Engineer: The target is a protein-tyrosine-phosphatase from bacteria, and the binder is a 67-residue minibinder.
Target sequence: MGRHVLFVCTGNLCRSPLAEGILRKLLADRGINSIKVSSAGTFALTGWPAAELALEVAFHHKVDISSHRSRPISRELLDAADLVIGMERDHIIESNVVVKDGCGKYCLLSDFGPAHSRGREIEDPYGAPFDYFVSAYREIERHVEALLDHLVEHWGLNMPTDR
Starting binder, the first working design: QRYLSEAEKEFKAFIAKYFGEEFAEDFDFDDSESLRFLFSSIDPKDYEEFLKYYTAYKRELREKRRR

Computed backbone of the complex, before any changes:
Amino acid sequence: MGRHVLFVCTGNLCRSPLAEGILRKLLADRGINSIKVSSAGTFALTGWPAAELALEVAFHHKVDISSHRSRPISRELLDAADLVIGMERDHIIESNVVVKDGCGKYCLLSDFGPAHSRGREIEDPYGAPFDYFVSAYREIERHVEALLDHLVEHWGLNMPTDR
Amino acid sequence: QRYLSEAEKEFKAFIAKYFGEEFAEDFDFDDSESLRFLFSSIDPKDYEEFLKYYTAYKRELREKRRR
Repeated sequence: MGRHVLFVCTGNLCRSPLAEGILRKLLADRGINSIKVSSAGTFALTGWPAAELALEVAFHHKVDISSHRSRPISRELLDAADLVIGMERDHIIESNVVVKDGCGKYCLLSDFGPAHSRGREIEDPYGAPFDYFVSAYREIERHVEALLDHLVEHWGLNMPTDR
Repeated sequence: QRYLSEAEKEFKAFIAKYFGEEFAEDFDFDDSESLRFLFSSIDPKDYEEFLKYYTAYKRELREKRRR
């Protein structure tokens, strides 16, 4: 019934599960239940849990991604989404290879927020020390907060009256 | 042959070990079709190791572009 946000990264093990978890928490905190949030990876396997350090950094921020299981992007997922949000330009390129963006719904996570940060890519922390996950989490959270503001404004999510 | 970064050398060596020297020598790390072939051809048991090499390479490349 509601709208669908799909986050895309490479492995669907770190960045996109974090973005998914953060947005779900922010929506829940505001009592918004009309938006479906999911994630996938351009070169992901099916059924893998989020990376251990991604689980750890999320846990420190009270974001629960423990039930996450990885999956590759697909025509079905891309067609169903109202927004497809990549961490890097390569995620947009690969999504376009699967389903060409005829609607203008593919964008970077960094496109949400202040103009000086738009177009910036979010570095993959996979395989790096925990500090890289902390940095990735903070950057993702900043842009997801701006994304939520955008969704509230443009998707008519004026909370108490529309539930 | 130009100078290869440490991450690039490690990724190429792992590709060579898995797919052979000739494949690794000609591999284009920035070509989407080559990357799709690579990731679709890897045995799932080796996926995490490939992903680690790929992400290290991408991180190093991004750092070079900032300088």
Every structure and every effect on binding discussed here is computed, a judgment drawn from how a structure prediction model rated the interface, and none of it is measured.

Engineer: The first round pairs two mutations on the binder's helix 4: Y to Q at position 54 and E to L at position 63. What does the working design have there?

Analyst: Y54 lies against the target's T10, while E63 has no steady target contact. The double mutant ranks worse, so the working design stays unchanged. Q54 only grazes T10 and F43, and L63 still reaches nothing. A likely reason is the loss of Y54's aromatic surface, though the two changes aren't separated.

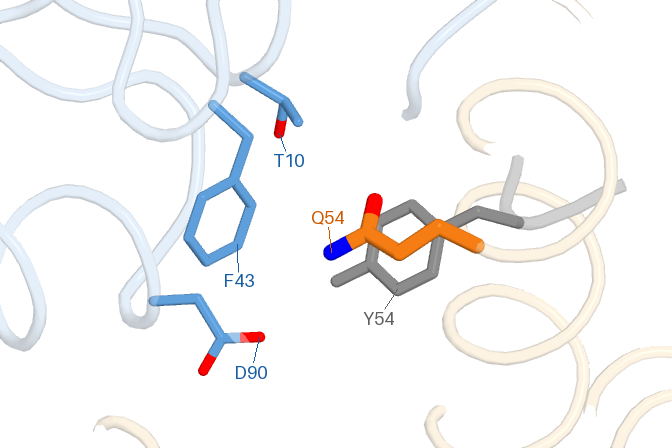
Close-up of Y to Q at position 54, with the old side chain gray, the new one orange, and the target's T10, F43 and D90 blue. Only one of the repeated predictions is pictured each time, with dashes for its possible hydrogen bonds; only those that persist from model to model count as bonds in the text.

Engineer: Next, F to E at position 39 on helix 3, together with Y to K at position 47 on helix 4.

Analyst: Both old residues are aromatic and meet the same target loop. F39 rests on F43; Y47 hydrogen-bonds to the backbone of F43 and covers L45. With both replaced, the design is far less likely to bind, by the model, and is dropped. No reliable placement comes out, so there are no new contacts to read. Putting charge where aromatic rings met a greasy loop probably hurts, but the pair can't be split.

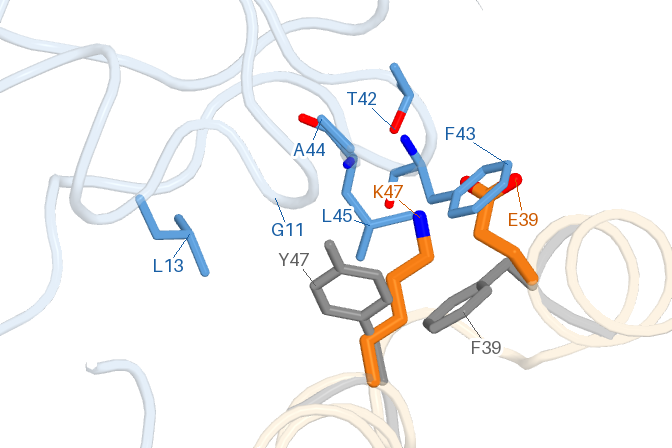
Close-up of Y to K at position 47 and F to E at position 39, laid onto the earlier design's pose, near the target's G11, L13, T42, F43, A44 and L45.

Engineer: This round changes two arginines: R to E at position 36 on helix 3, and R to M at position 59 on helix 4. What were they holding?

Analyst: R36 covers target F43 and forms a salt bridge with E94. R59 packs against E123, forms a salt bridge with it, and hydrogen-bonds to the backbone of D124 and Y126. The variant scores far below the working design, which stands. The model can't place it with confidence. Both mutations remove positive charge facing acidic target residues, and E36 would add a negative one near E94, so charge is the probable problem.

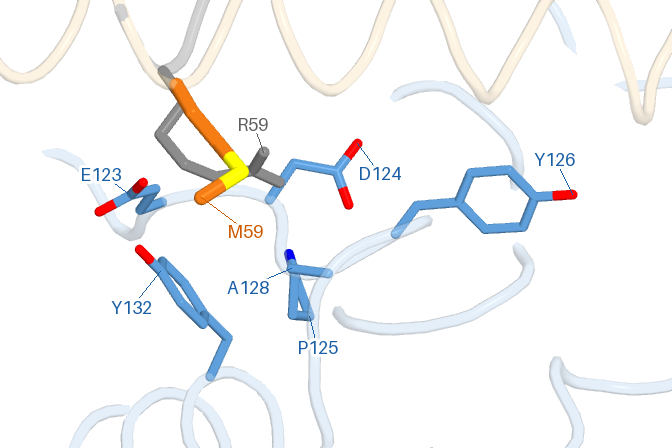
Close-up of R to M at position 59, laid onto the earlier design's pose, near the target's E123, D124, P125, Y126, A128 and Y132.

Engineer: A single mutation now: S to V at position 32 on helix 3.

Analyst: S32 hydrogen-bonds to the target's E94. Swapping it leaves predicted binding essentially level, and the working design isn't replaced. V32 lies against E94 and V97 instead, while the neighboring R36 loses its salt bridge with E94. Perhaps the added greasy contact offsets the lost polar ones.

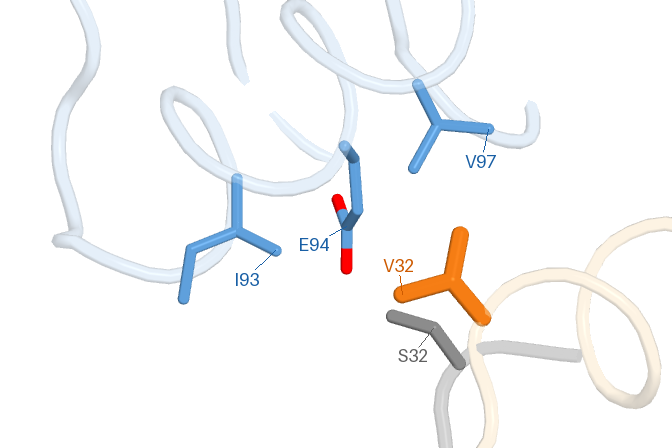
Close-up of S to V at position 32, with the target's I93, E94 and V97.

Engineer: Back to helix 4, with Y to Q at position 47 and E to A at position 63.

Analyst: That again takes away the Y47 side chain that bonds to the backbone of F43 and covers L45; E63 still has no steady partner. The result is a much poorer predicted binder, and it isn't kept. The pose is too uncertain to interpret. Since E63 touches nothing, losing the aromatic ring at 47 is the likelier cause, though this round doesn't prove it.

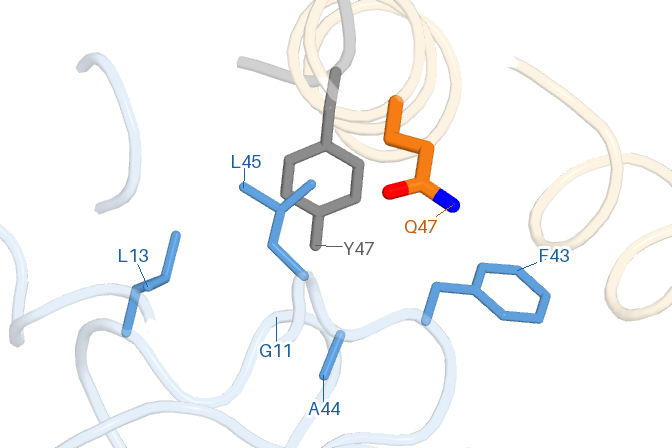
Close-up of Y to Q at position 47, with the target's G11, L13, F43, A44 and L45.

Engineer: What about two conservative changes on helix 3, R to K at position 36 and F to W at position 39?

Analyst: R36 has its F43 contact and E94 salt bridge to lose, and F39 its contact with F43. Together the swaps are predicted to diminish binding, so neither is carried forward. K36 still lies on F43 but no longer pairs with E94. W39 reaches both T10 and F43, while the binder's R62 drops its salt bridge with E121. Lost charge pairing is a plausible reason, with the two mutations still entangled.

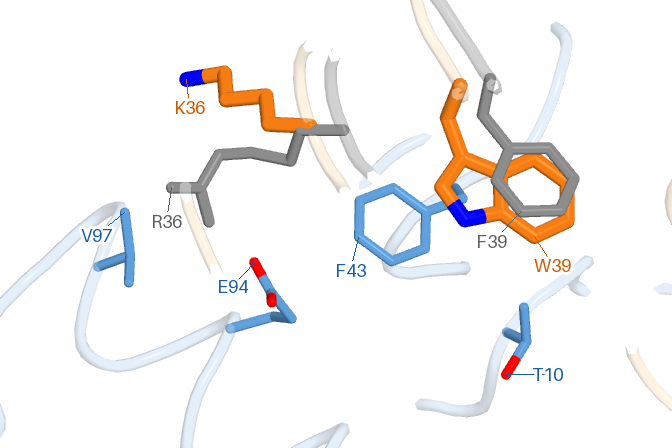
Close-up of R to K at position 36 and F to W at position 39, with the target's T10, F43, E94 and V97.

Engineer: Next is L to H at position 35, also on helix 3.

Analyst: L35 sits against target F43. The mutant ranks better, and H35 joins the working design. H35 itself hardly meets F43. Elsewhere, R36 now also lies along E94, F39 reaches T10, and R62 meets E88, while S32 loses its bond to E94 and R59 its salt bridge with E123. These mixed shifts don't clearly explain the gain; the leucine contact may simply have been expendable.

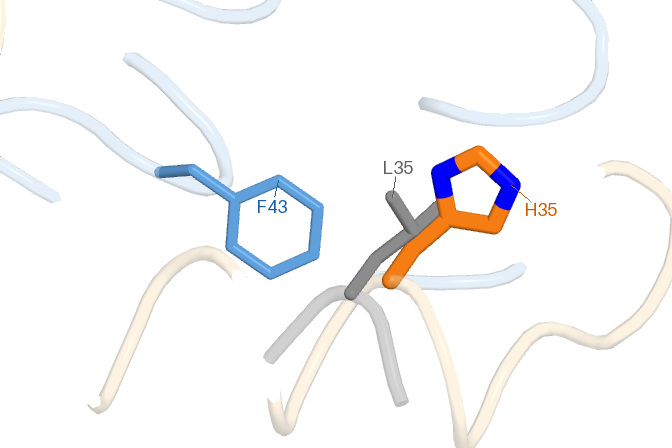
Close-up of L to H at position 35, with the target's F43.

Engineer: With H35 in place, R to W at position 36.

Analyst: R36 now touches F43 and E94 and keeps its salt bridge with E94. Tryptophan there scores far below the working design, so R36 remains. W36 still covers F43 but has nothing to offer E94. An aromatic ring apparently can't stand in for the positive charge.

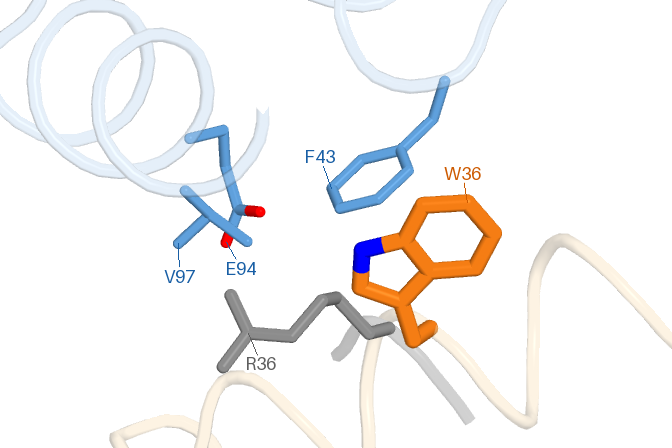
Close-up of R to W at position 36, with the target's F43, E94 and V97.

Engineer: And F to W at position 39, this time alone?

Analyst: F39 already touches both T10 and F43. By the model, the tryptophan version is less likely to bind, and F39 stays. W39 keeps the same two neighbors. Around it, R36 gains V97 and R59 regains its salt bridge with E123, but R62 loses its contact and salt bridge with E88. The larger ring may fit less well and disturb its surroundings.

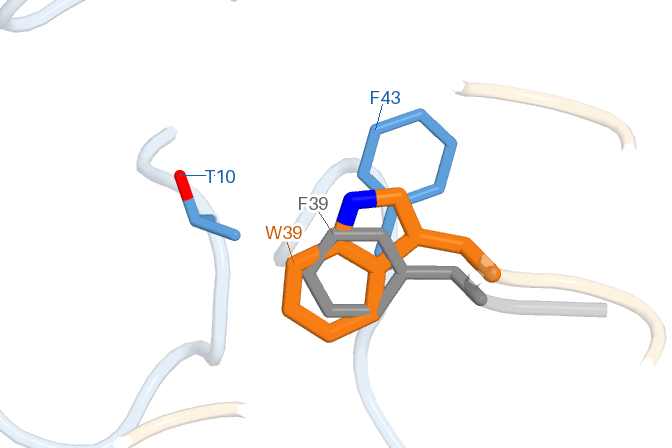
Close-up of F to W at position 39, with the target's T10 and F43.

Engineer: Two mutations in different places: F to P at position 29, in a loop, and E to D at position 48 on helix 4.

Analyst: F29 has no steady target contact, whereas E48 sits against the target's W48. This pair is predicted to boost binding, and both changes enter the working design. P29 still touches nothing. D48 keeps W48 and gains a hydrogen bond to Y126; nearby, Y47 also reaches W48, and K52 packs on Y126 and G127. The new bond is a reasonable explanation, but P29's share is unknown.

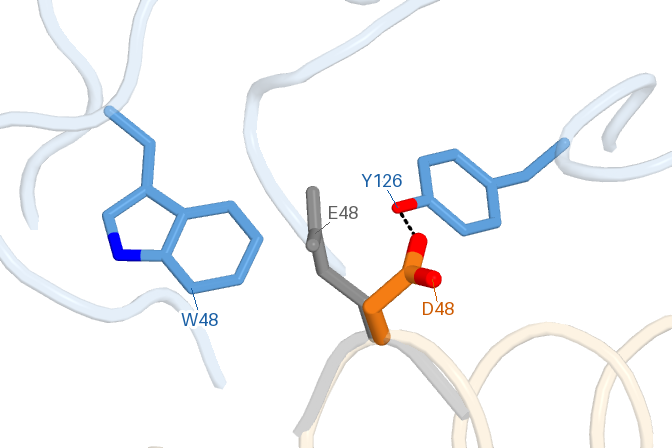
Close-up of E to D at position 48, with the target's W48 and Y126.

Engineer: From that design, Y to T at position 47 with D to L at position 48.

Analyst: Y47 holds the backbone of F43 and covers L45 and W48; D48 has W48 and its bond to Y126. The double mutant is a far poorer predicted binder and goes no further. T47 keeps only L45. L48 covers L45 and W48 but can't hydrogen-bond to Y126 through its side chain, and R36 comes off F43. Lost polar bonds and aromatic surface fit the drop, in unknown proportions.

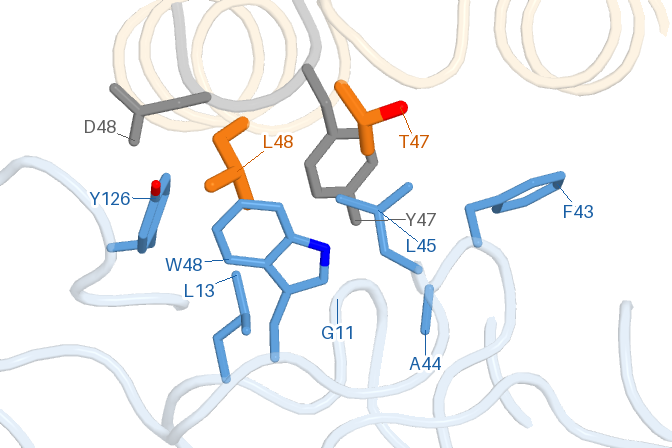
Close-up of Y to T at position 47 and D to L at position 48, with the target's G11, L13, F43, A44, L45, W48 and Y126.

Engineer: Farther along helix 4, L to I at position 51 and K to E at position 52.

Analyst: L51 meets Y126, and K52 meets Y126 and G127. The pair ranks far worse, leaving the working design alone. The model finds no dependable arrangement. Reversing the charge at 52, close to an acidic stretch of the target, is the more obvious suspect, but L51I isn't cleared.

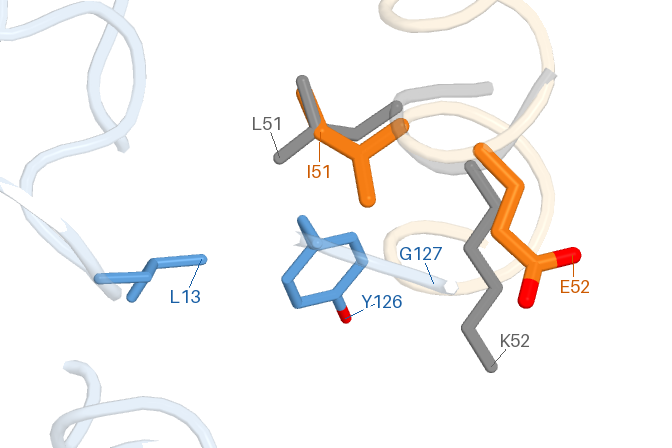
Close-up of K to E at position 52 and L to I at position 51, with the target's L13, Y126 and G127.

Engineer: S to V at position 32 returns, now with Y to T at position 47.

Analyst: S32 only brushes I93 and E94 here, while Y47 has its F43 backbone bond and its contacts with L45 and W48. Binding is predicted to diminish greatly, and neither mutation is kept. Again the pose can't be trusted. Because V32 alone made little difference in the starting design, losing Y47 is the likelier cause.

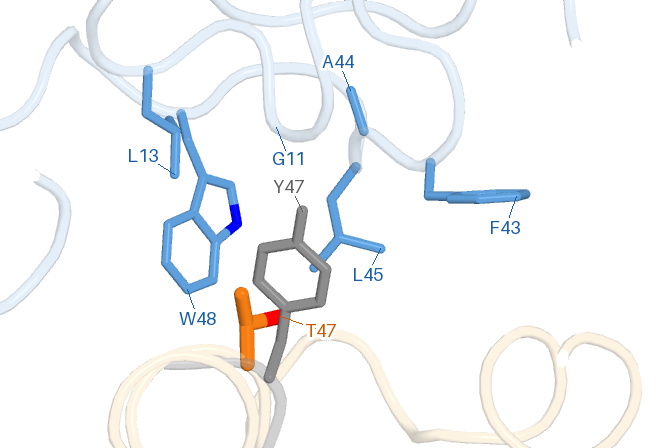
Close-up of Y to T at position 47, laid onto the earlier design's pose, near the target's G11, L13, F43, A44, L45 and W48.

Engineer: R to K at position 36 on its own. Is positive charge enough?

Analyst: R36 touches F43, E94 and V97 and forms the salt bridge with E94. Lysine scores far below it, so the arginine stays. K36 retains only F43. S32 bonds to E94 and H35 meets F43, but Y47 loses its backbone bond, D48 leaves W48, and K58 loses its salt bridge with E88. Lysine lacks arginine's broad, flat charged group, which may be why it can't cover the same ground.

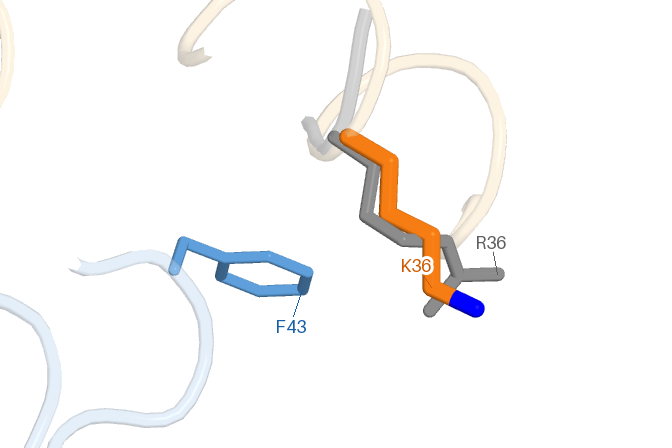
Close-up of R to K at position 36, with the old binder laid onto the new pose beside the target's F43.

Engineer: F to V at position 23 on helix 2, along with Y to T at position 47.

Analyst: F23 has no steady target contact; Y47 has the same F43, L45 and W48 contacts as before. The combination is much less likely to bind, by the model, and is set aside. No convincing pose emerges. Losing Y47's ring and bond could account for it, though F23 might matter to the binder's own fold.

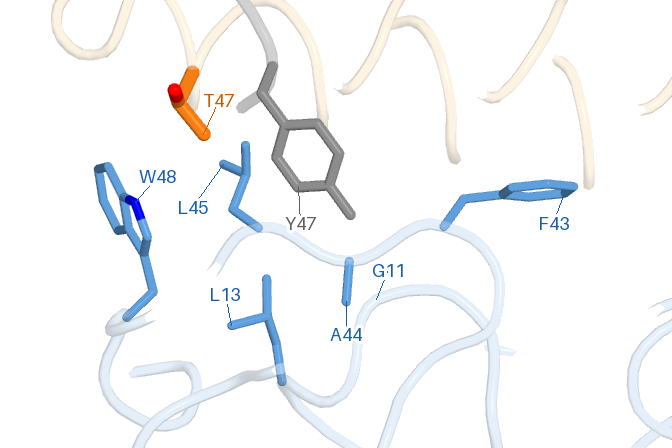
Close-up of Y to T at position 47, with the target's G11, L13, F43, A44, L45 and W48.

Engineer: K to Y at position 52?

Analyst: K52 lies against Y126 and G127. Tyrosine ranks worse, and K52 is retained. Y52 keeps G127 but not Y126, and R59 no longer packs on E123. Giving up a positive charge near acidic residues probably costs something.

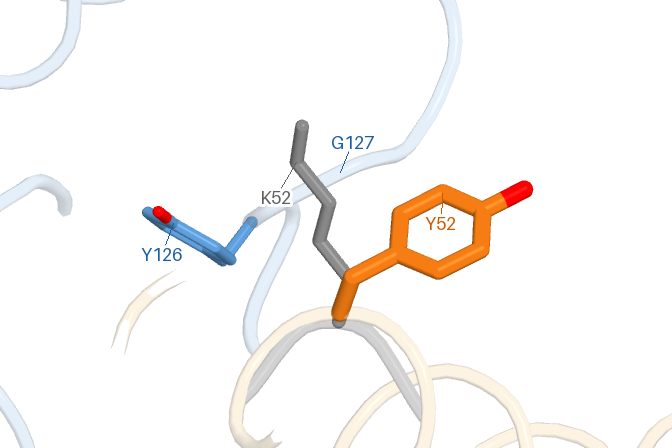
Close-up of K to Y at position 52, with the target's Y126 and G127.

Engineer: Then F to W at position 39 once more, in the current working design.

Analyst: F39 still touches T10 and F43. The swap yields a far poorer predicted binder, so it's rejected. W39 meets the same two residues, but R59 loses its hydrogen bond to the backbone of Y126. Extra bulk is again the simplest guess.

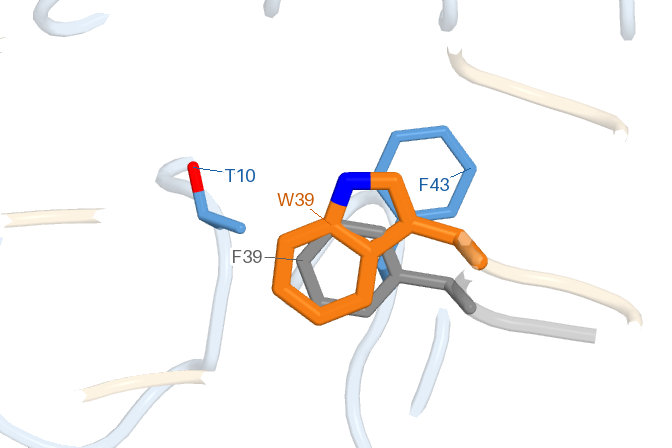
Close-up of F to W at position 39, with the target's T10 and F43.

Engineer: Which design comes out on top?

Analyst: The one carrying L35H, F29P and E48D, which ranks far better than the start.
Final binder: QRYLSEAEKEFKAFIAKYFGEEFAEDFDPDDSESHRFLFSSIDPKDYDEFLKYYTAYKRELREKRRR

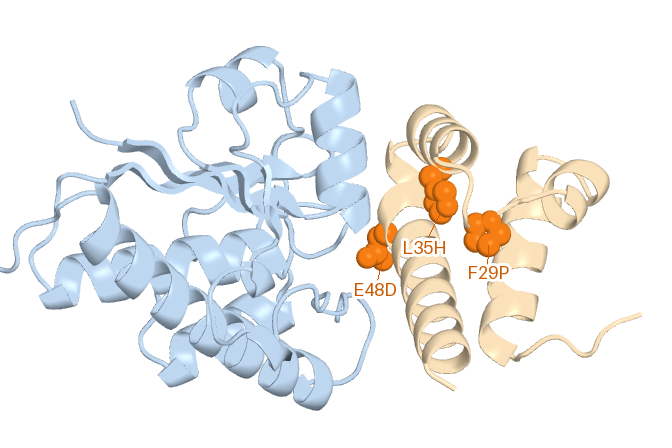
The whole final complex, with the target pale blue, the binder pale orange, and the side chains that differ from the start shown as orange spheres.

Engineer: What does this target want from a binder?

Analyst: The predictions favor an aromatic and positively charged face on helices 3 and 4. At 36, keep arginine: lysine and tryptophan each fail alone, consistent with a need to cover F43 and pair with E94. At 39, phenylalanine suits T10 and F43, and tryptophan falls short even by itself. At 47, keep tyrosine for F43's backbone, L45 and W48; K, Q and T all do badly, though always beside another mutation.

At 48, a small acidic residue that can reach Y126 looks favorable, with F29P sharing the credit. At 52, lysine beats tyrosine, and glutamate fails in a pair. R59, K58 and R62 face the acidic residues E88, D90, E121 and E123, so positive charge makes sense there, but only R59 is tested, and only alongside R36E. Position 32 is tolerant in the starting design, and 35 doesn't need a greasy residue. Above all, avoid adding negative charge beside the acidic patches, or trading away the aromatic side chains that meet the F43 loop.